The target was the 3-phenylpropionate/trans-cinnamate dioxygenase ferredoxin subunit from Burkholderiales.

Target sequence: MREVAIGAADSLEEGQRKLAFVDGRSVVVFNVAGQLRAIENSCPHNGASLANGRLDGSVLTCPAHGLRFDLRTGRMPGAGALCLSVLPVRIVEGQLMIALDTA

Starting nanobody, numbered sequentially along the chain: EVQLVESGGGLVQPGGSLRLSCAASGFTFSRYAMSWVRQAPGKGLEWIGRIFTGGGTQYNPSLQSLVTISRDNSKNTLYLQMNSLRAEDTATYYCAREEGKIIIIDYWGQGTTVTVSS

The two are predicted to dock like this:
């Protein structure tokens, strides 16, 4: 596991998102109710980008096929089986750090 | 408001070339590094390359021989020249504004679609 600094943690306000490219991977970071959530930018259904997805509270809608995912857990609401790849985050000296798994 | 509008996409045969443009408005274009990003149908985003405010460039190593990024600050325009196009280069291509010192993107356009048909 490695950590990557992607900017000042306080620069990302509620409802905002940022896109990062690290080691050939696309990552999106969201501010959900004051909590920063990072995901691999790949819909588990088909690999489509989630970067332009509609965010309603904590629930992100994939723009390709409308699948919905709760960013707090990475899971679909209800009985759906697909999961986002949620990346651990922490704040170090005011900087947002995301953990990248090789899996 | 920040706006980035891509154009120049279309249908091209394999081996062909295409130049995409991105018209920028709503910010001081010359003060921002810019990126091009693409999304093949059903795929995630792939970073193509960037151009710094001073004109220096950096490219995705897998695409380096196929693409050239340039900018014209007097026209607030970013360009992507693509050569020797292949079917796998079929994608929507996005113009993106970078924030800060690393590849962090805060605004991107609606995209322009390139189809390489064979």
């Amino acid at each position: 596991m490695r950590e990557v600094a992607i900017g000042a943690a306080d620069s990302l306000e509620e409802g905002q998102r940022k896109l990062a490219f690290v080691d050939g991977r696309s990552v999106v970071v969201f501010n959900v109710a004051g909590q920063l959530r990072a995901i691999e930018n790949s819909c588990p259904h088909n690999g489509a980008s989630l970067a332009n997805g509609r965010l309603d509270g904590s629930v992100l809608t994939c723009p390709a096929h409308g699948l919905r995912f709760d960013l707090r857990t990475g899971r679909m609401p209800g009985a759906g089986a697909l999961c986002l790849s949620v990346l651990p985050v922490r704040i170090v000296e005011g900087q947002l750090m995301i953990a990248l798994d090789t899996a | 408001e920040v706006q980035l509008v891509e154009s120049g996409g279309g249908l091209v045969q394999p081996g062909g070339s295409l130049r995409l443009s991105c018209a920028a408005s709503g910010f001081t274009f010359s003060r921002y590094a810019m990126s091009w990003v693409r999304q093949a149908p059903g795929k995630g985003l792939e970073w193509i390359g960037r151009i710094f405010t001073g004109g220096g460039t950096q490219y995705n190593p897998s695409l380096q021989s196929l693409v050239t990024i340039s900018r014209d600050n007097s026209k607030n325009t970013l360009y992507l020249q693509m050569n020797s196009l292949r079917a796998e280069d079929t994608a929507t291509y996005y113009c993106a504004r970078e924030e800060g010192k690393i590849i962090i993107i805060d605004y991107w356009g609606q995209g322009t679609t390139v189809t390489v048909s064979s």

Every structure and outcome here was predicted by computation, not measured in an assay.

## Trial 1: I103L

The substitution of I to L at position 103 was predicted to be neutral with respect to affinity. In this part of the binder's CDR3 loop, either residue made a backbone-to-backbone hydrogen bond with F21, on a target strand, and rested against that same residue. The two side chains are hydrophobic and equal in size, which may explain the tie. The starting design remained the parent sequence, on which the next mutations were made.

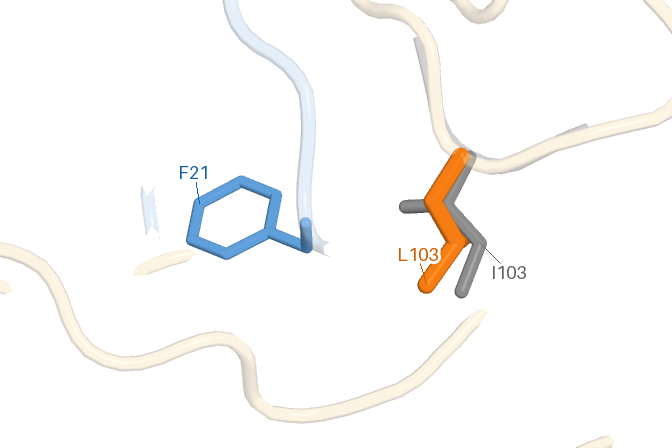
I to L at position 103 is shown beside target F21, with the old side chain gray, the new one orange and the target blue. Throughout, dashed lines are the polar contacts of just the one model drawn; a bond that most other predictions lack is treated as absent in the text.

## Trial 2: E99G and I102M

Together, E to G at position 99 and I to M at position 102 appeared to compromise predicted binding. Binder E99 had formed a salt bridge with target K18, while I102 had only grazed target A5. The variant could not be placed reliably on the target, so its contacts were unknown. Glycine removes the charge and loosens the backbone, and methionine is more flexible than isoleucine, so either could have contributed. Neither was kept.

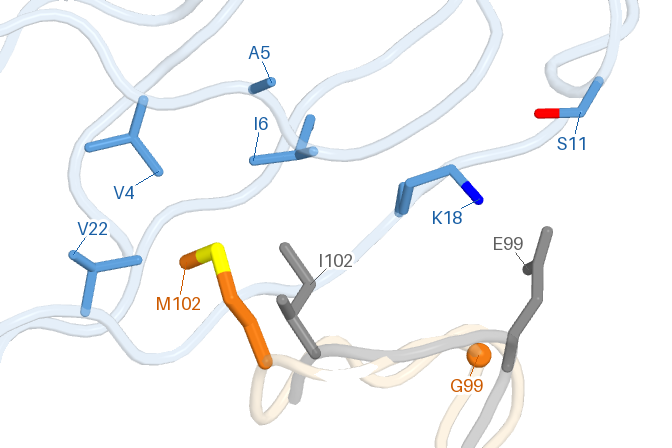
E to G at position 99 and I to M at position 102 are shown with target residues including A5 and K18.

## Trial 3: I102V and I104V

Once I to V at position 102 and I to V at position 104 were made, the modelled interaction stayed about as strong as in the parent sequence. V102 lightly brushed target V4, A5 and V22, where isoleucine had brushed only A5. At position 104, valine kept the contact with target I6 and exchanged target A20 for K18. Slightly smaller hydrophobic side chains seemed to be tolerated, but the parent sequence was left unchanged.

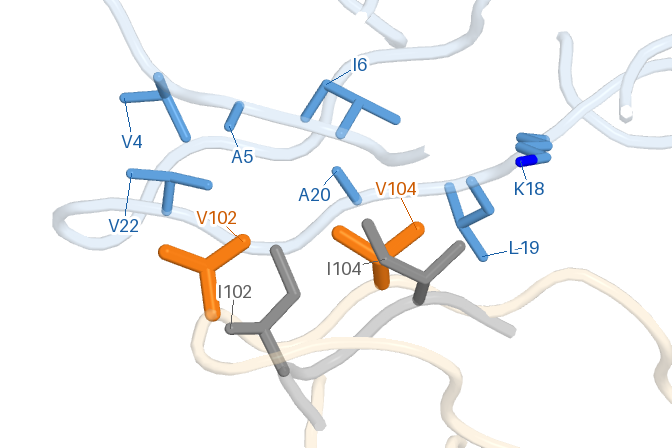
I to V at positions 102 and 104 is shown with target residues including V4, I6, K18, A20 and V22.

## Trial 4: I103V

In terms of predicted binding, I to V at position 103 was an improvement over the parent sequence. Valine retained both the backbone hydrogen bond and the packing with target F21, so the contacts did not explain the gain. One possibility is that valine, which favors an extended backbone as isoleucine does, fitted beside the aromatic ring more easily for being one carbon smaller. V103 was carried forward.

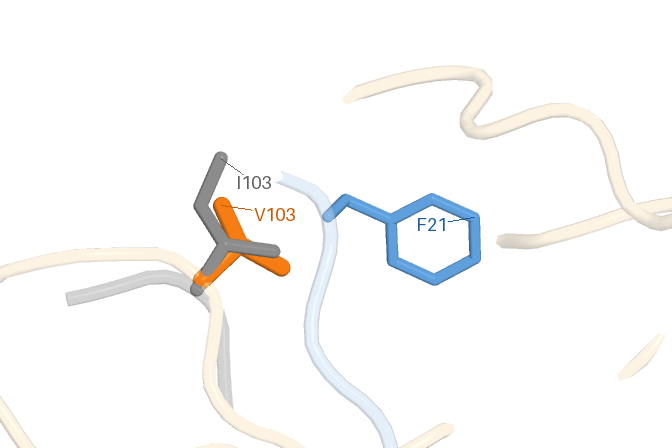
I to V at position 103 is shown next to target F21.

## Trial 5: E98D and I104V

It seemed that E to D at position 98, with I to V at position 104, left predicted affinity higher. Neither acidic residue at position 98 had a lasting contact with the target. In this parent sequence I104 lay against target I6, K18 and A20, and valine kept I6 and K18.

The shorter acid may have influenced the shape of the loop, or V104 may have suited a loop that now carried V103. Neither mutation was tested alone, so the credit belonged to the pair, and both entered the parent sequence.

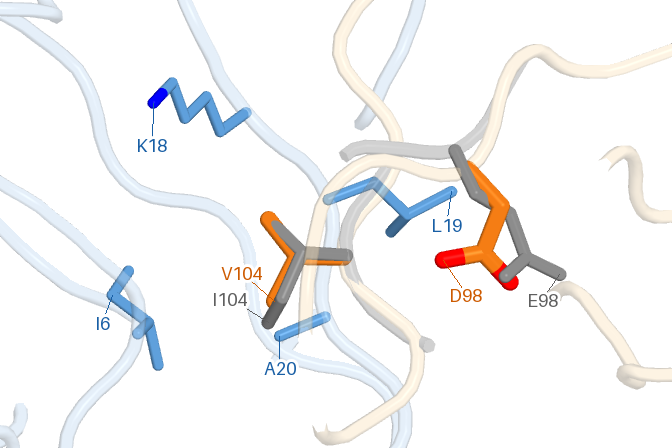
E to D at position 98 and I to V at position 104 are shown with target I6, K18, L19 and A20.

## Trial 6: D106E and Y107R

When the binder took on D to E at position 106 and Y to R at position 107, the result was a large loss of predicted binding. Beforehand, D106 had made only glancing contact with target R17, and Y107 with target Q16. Afterward, no dependable binding arrangement emerged. Such light contacts hardly accounted for the loss, although a new positive charge near target R17 and K18 could have been unfavorable. Both mutations were dropped.

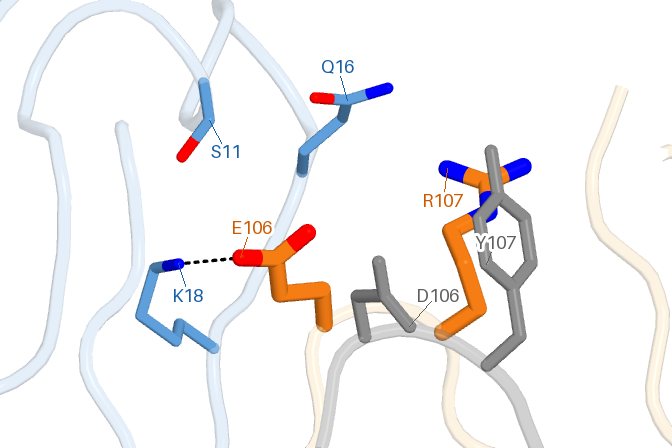
D to E at position 106 and Y to R at position 107 are shown with target S11, Q16 and K18.

## Trial 7: V103L

The substitution of V to L at position 103 sharply reduced predicted affinity. Leucine preserved the backbone hydrogen bond and packing with target F21. Elsewhere, binder I102 even gained a contact with target I6, and binder V104 with target A20, so added contacts were no guide to the outcome.

Leucine had tied with isoleucine in trial 1, but here it replaced valine, which had outperformed isoleucine. A preference for the smaller side chain would fit all of these results. V103 stayed.

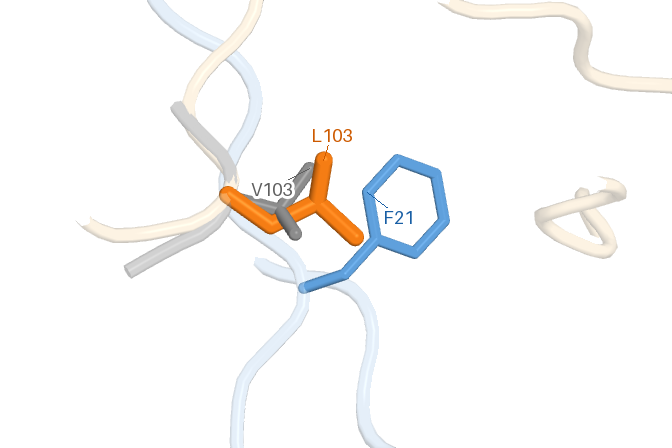
V to L at position 103 is shown beside target F21.

## Trial 8: V104A and I105V

The combination of V to A at position 104 and I to V at position 105 appeared to compromise predicted binding severely. V104 had rested against target I6 and K18. I105 had formed a backbone hydrogen bond with target L19 and nestled against L19 and F21. With both side chains shortened, the binder had no trustworthy placement. Too little hydrophobic surface may have remained to hold the loop against the target strands, though the two effects could not be separated. The parent sequence was retained.

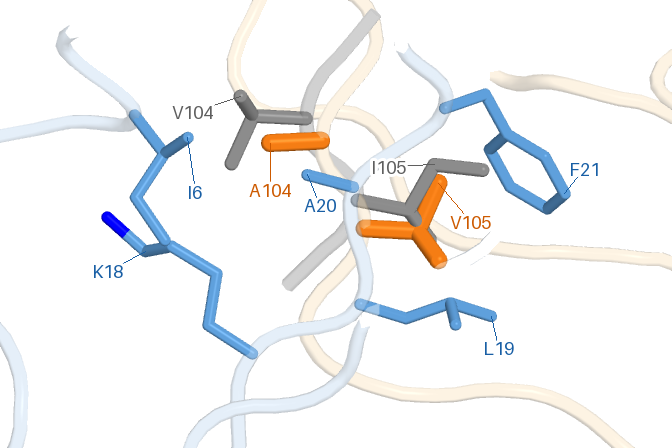
V to A at position 104 and I to V at position 105 are shown with target I6, K18, L19, A20 and F21.

## Trial 9: E99V and I102V

Once E to V at position 99 and I to V at position 102 were made, the modelled interaction was strengthened. The salt bridge from E99 to target K18 disappeared, and V99 found no consistent partner on the target. Meanwhile, V102 lay against both V4 and V22 of the target, whereas I102 had engaged only V4.

The salt bridge was therefore dispensable in this setting. An exposed charge pair often contributes little because both partners must give up water, and a better hydrophobic fit at position 102 may have outweighed it, but neither mutation was isolated. Both joined the parent sequence.

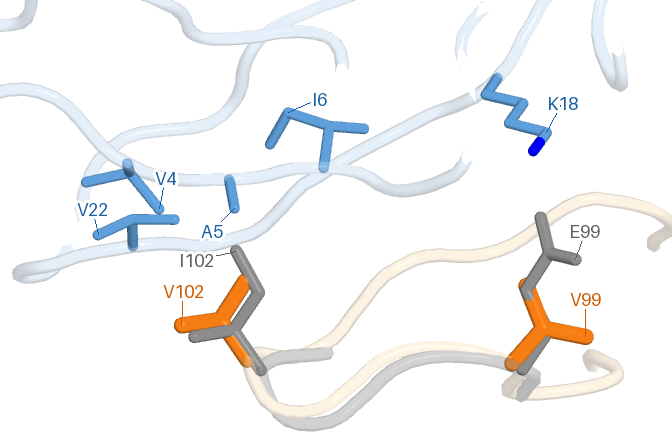
E to V at position 99 and I to V at position 102 are shown with target V4, A5, I6, K18 and V22.

## Trial 10: V103M

In terms of predicted binding, V to M at position 103 was a large step backward from the parent sequence. Methionine held the backbone hydrogen bond with target F21 but lost the packing against it. Binder D106 also lost the contact it now had with target K18, while binder W108 gained packing against target N52. A long, flexible side chain probably fitted this spot less well than compact valine, and it was not adopted.

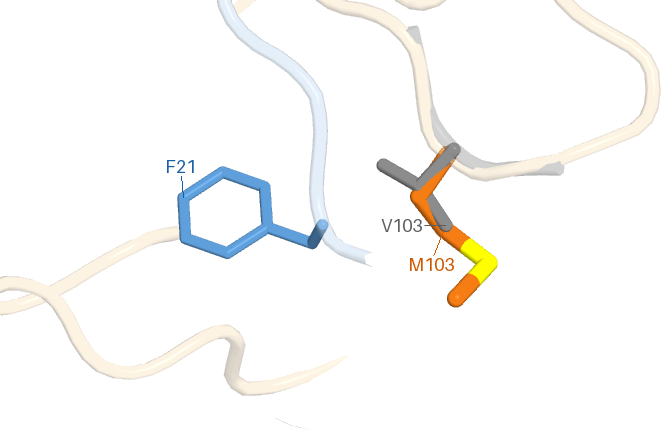
V to M at position 103 is shown with target F21.

## Trial 11: V103Y

It seemed that V to Y at position 103 left predicted affinity far lower. Valine's hydrogen bond and packing with target F21 gave way to a complex too uncertain to interpret. An aromatic neighbor might suggest ring stacking, but stacking needs room and a suitable angle. Tyrosine was plausibly too bulky, in keeping with the other large residues tried here. The parent sequence kept valine.

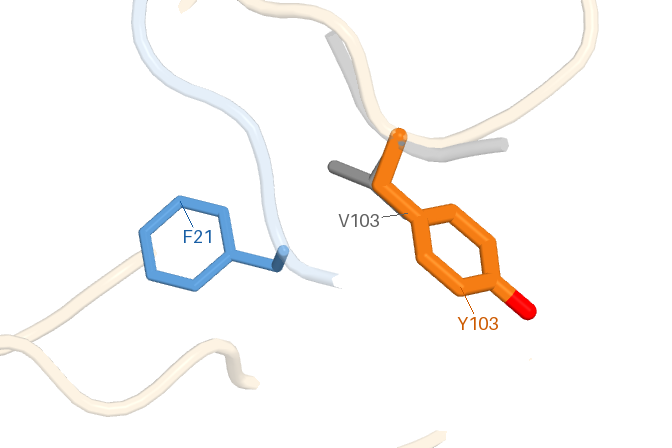
V to Y at position 103 is shown near target F21, with the variant laid onto the pose of the parent sequence.

## Trial 12: V104S

When the binder took on V to S at position 104, the result was a large loss of computed binding. Serine made a hydrogen bond to the backbone of target I6 but gave up valine's packing against I6 and K18. The contact between binder D106 and target K18 was lost too. The new hydrogen bond probably just replaced one with water, a poor return for the hydrophobic contact surrendered. The mutation was discarded.

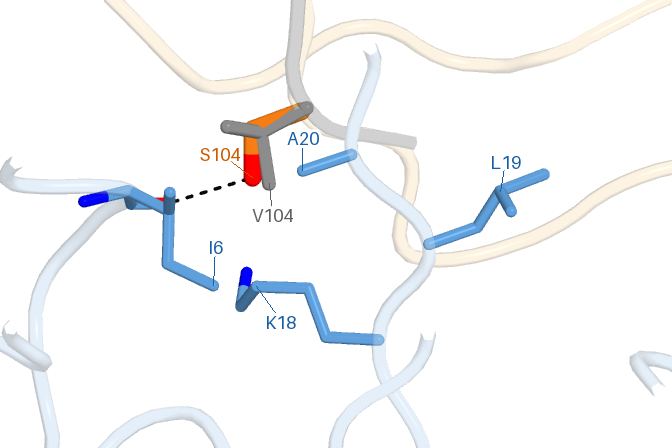
V to S at position 104 is shown with target I6, K18, L19 and A20.

## Trial 13: V104L and I105L

The substitutions of V to L at position 104 and I to L at position 105 reduced predicted affinity. L104 reached target G7 and A20 as well as I6 and K18. L105 reproduced isoleucine's backbone hydrogen bond with target L19 and its packing against L19 and F21.

Other contacts shifted, however. Binder V102 traded target V4 for I6, and K43 in the binder's framework lost its backbone hydrogen bond with target S49. The leucines may have altered how the whole binder sat, and they were not carried forward.

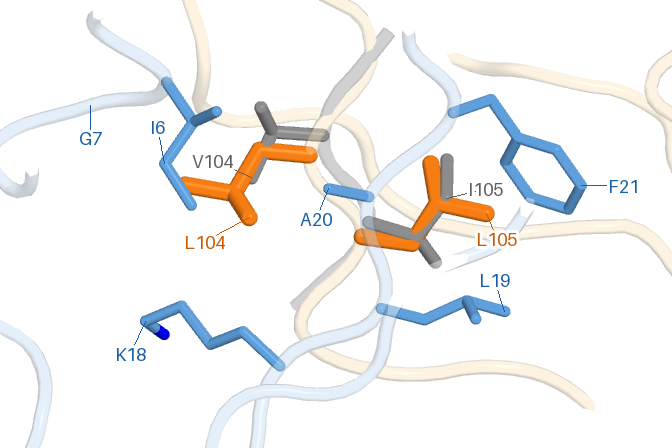
V to L at position 104 and I to L at position 105 are shown with target I6, G7, K18, L19, A20 and F21.

## Trial 14: V104L

On its own, V to L at position 104 appeared to compromise predicted binding. Leucine added target A20 to valine's contacts with I6 and K18, and binder W108 gained packing against target N52. Yet binder V102 left target V4 and V22 for I6, and the hydrogen bond from binder K43 to target S49 was again lost. L104 was thus enough to cause a setback without L105, perhaps because its extra bulk displaced neighboring contacts. V104 was retained.

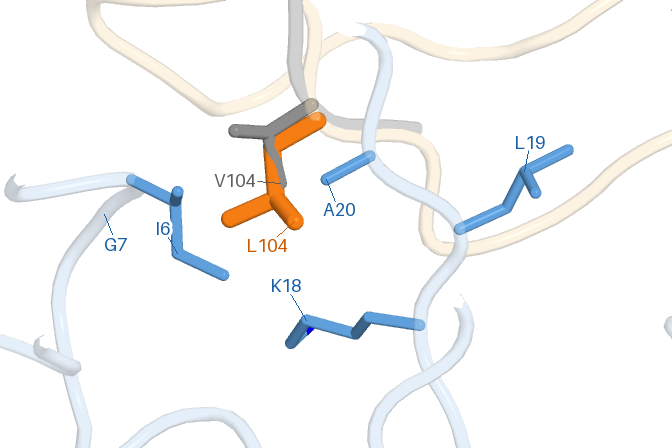
V to L at position 104 is shown with target I6, G7, K18, L19 and A20.

## Trial 15: I105P and D106T

Once I to P at position 105 and D to T at position 106 were made, the modelled interaction was badly undermined. I105 had engaged target L19 and F21, and D106 had leaned against target K18, but the variant could not be positioned with confidence. Proline has no backbone amide hydrogen to donate and tends to interrupt strands, so it may have broken the backbone pairing with L19. A contribution from threonine could not be excluded, and neither mutation was kept.

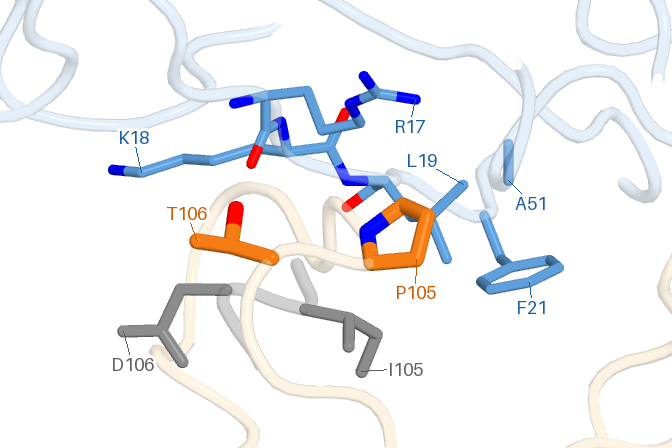
I to P at position 105 and D to T at position 106 are laid onto the pose of the parent sequence, beside target R17, K18, L19, F21 and A51.

## Trial 16: V103L

In terms of predicted binding, V to L at position 103 was again a large step backward, this time from a parent sequence containing V99 and V102. The backbone hydrogen bond and packing with target F21 survived, leaving no explanation in the contacts. Agreement with trial 7 suggested that the preference for valine held with either set of neighbors, and V103 remained.

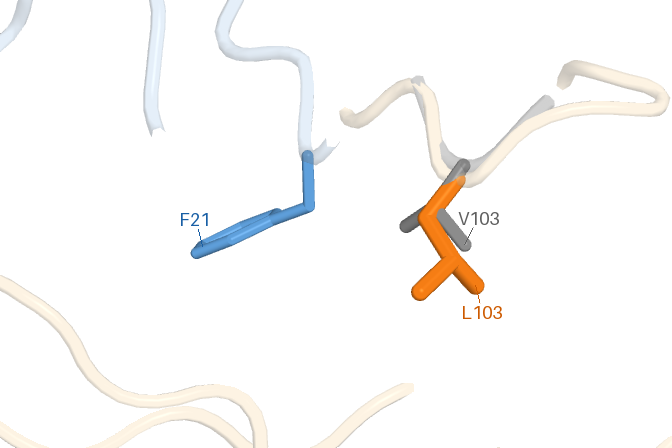
V to L at position 103 is shown alongside target F21.

## Trial 17: I105V and D106W

It seemed that I to V at position 105, with D to W at position 106, left predicted affinity much lower. In the parent sequence, I105 had met target L19 and F21, and D106 had met target K18. The variant gave no reliable structure for comparison. Valine may have thinned the hydrophobic contact, or tryptophan may have been a poor replacement for a small acid beside a lysine. The pair was not adopted.

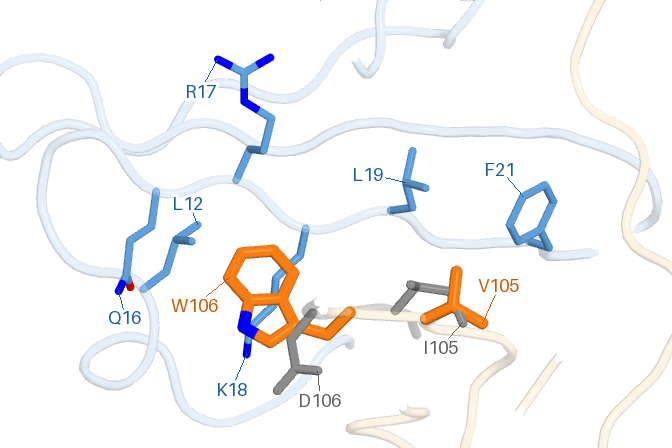
I to V at position 105 and D to W at position 106 are laid onto the pose of the parent sequence, with target residues including R17, K18, L19 and F21.

The best design overall was the one from trial 9: EVQLVESGGGLVQPGGSLRLSCAASGFTFSRYAMSWVRQAPGKGLEWIGRIFTGGGTQYNPSLQSLVTISRDNSKNTLYLQMNSLRAEDTATYYCARDVGKVVVIDYWGQGTTVTVSS

It carried E to D at position 98, E to V at position 99, and I to V at positions 102, 103 and 104. Its predicted binding was far better than that of the starting design, and its interface was modelled with moderate confidence.

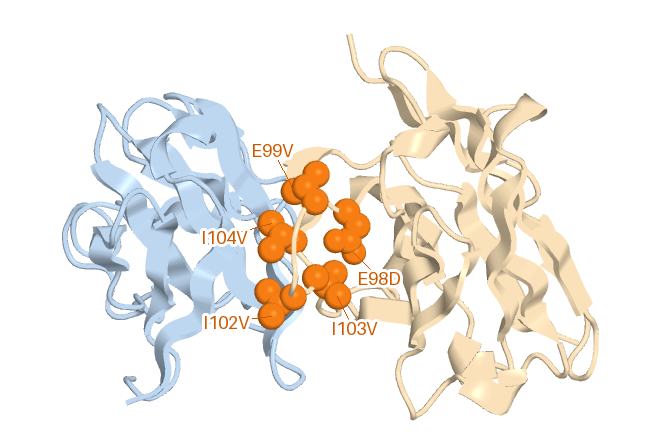
The whole final complex is shown with the target pale blue, the binder pale orange and the side chains that differ from the start as orange spheres.

Against this target, the predictions favored a CDR3 running alongside a target strand, with backbone hydrogen bonds from binder position 103 to target F21 and from position 105 to target L19. The binder's framework, which was never varied, completed the site. Its V37, L45 and W47 gathered around target F21, while its K43 and G44 made backbone hydrogen bonds with target loop residues S49 and G47, respectively. Binder W108 lay against target R17, L19 and A51 and formed a hydrogen bond with N52.

Within CDR3, the predictions favored compact hydrophobic side chains. The case was clearest at position 103, where valine surpassed isoleucine, leucine, methionine and tyrosine. At position 104, valine suited target I6 and K18 better than larger leucine or polar serine. Evidence from paired mutations also supported valine at 102 against target V4 and V22, isoleucine at 105 against target L19 and F21, and aspartate at 106 beside target K18. A salt bridge from position 99 was not required. The changes to avoid, as predicted, were extra bulk at 103 or 104, loss of hydrophobic surface at 104, and probably anything that interrupts the backbone pairing at 105.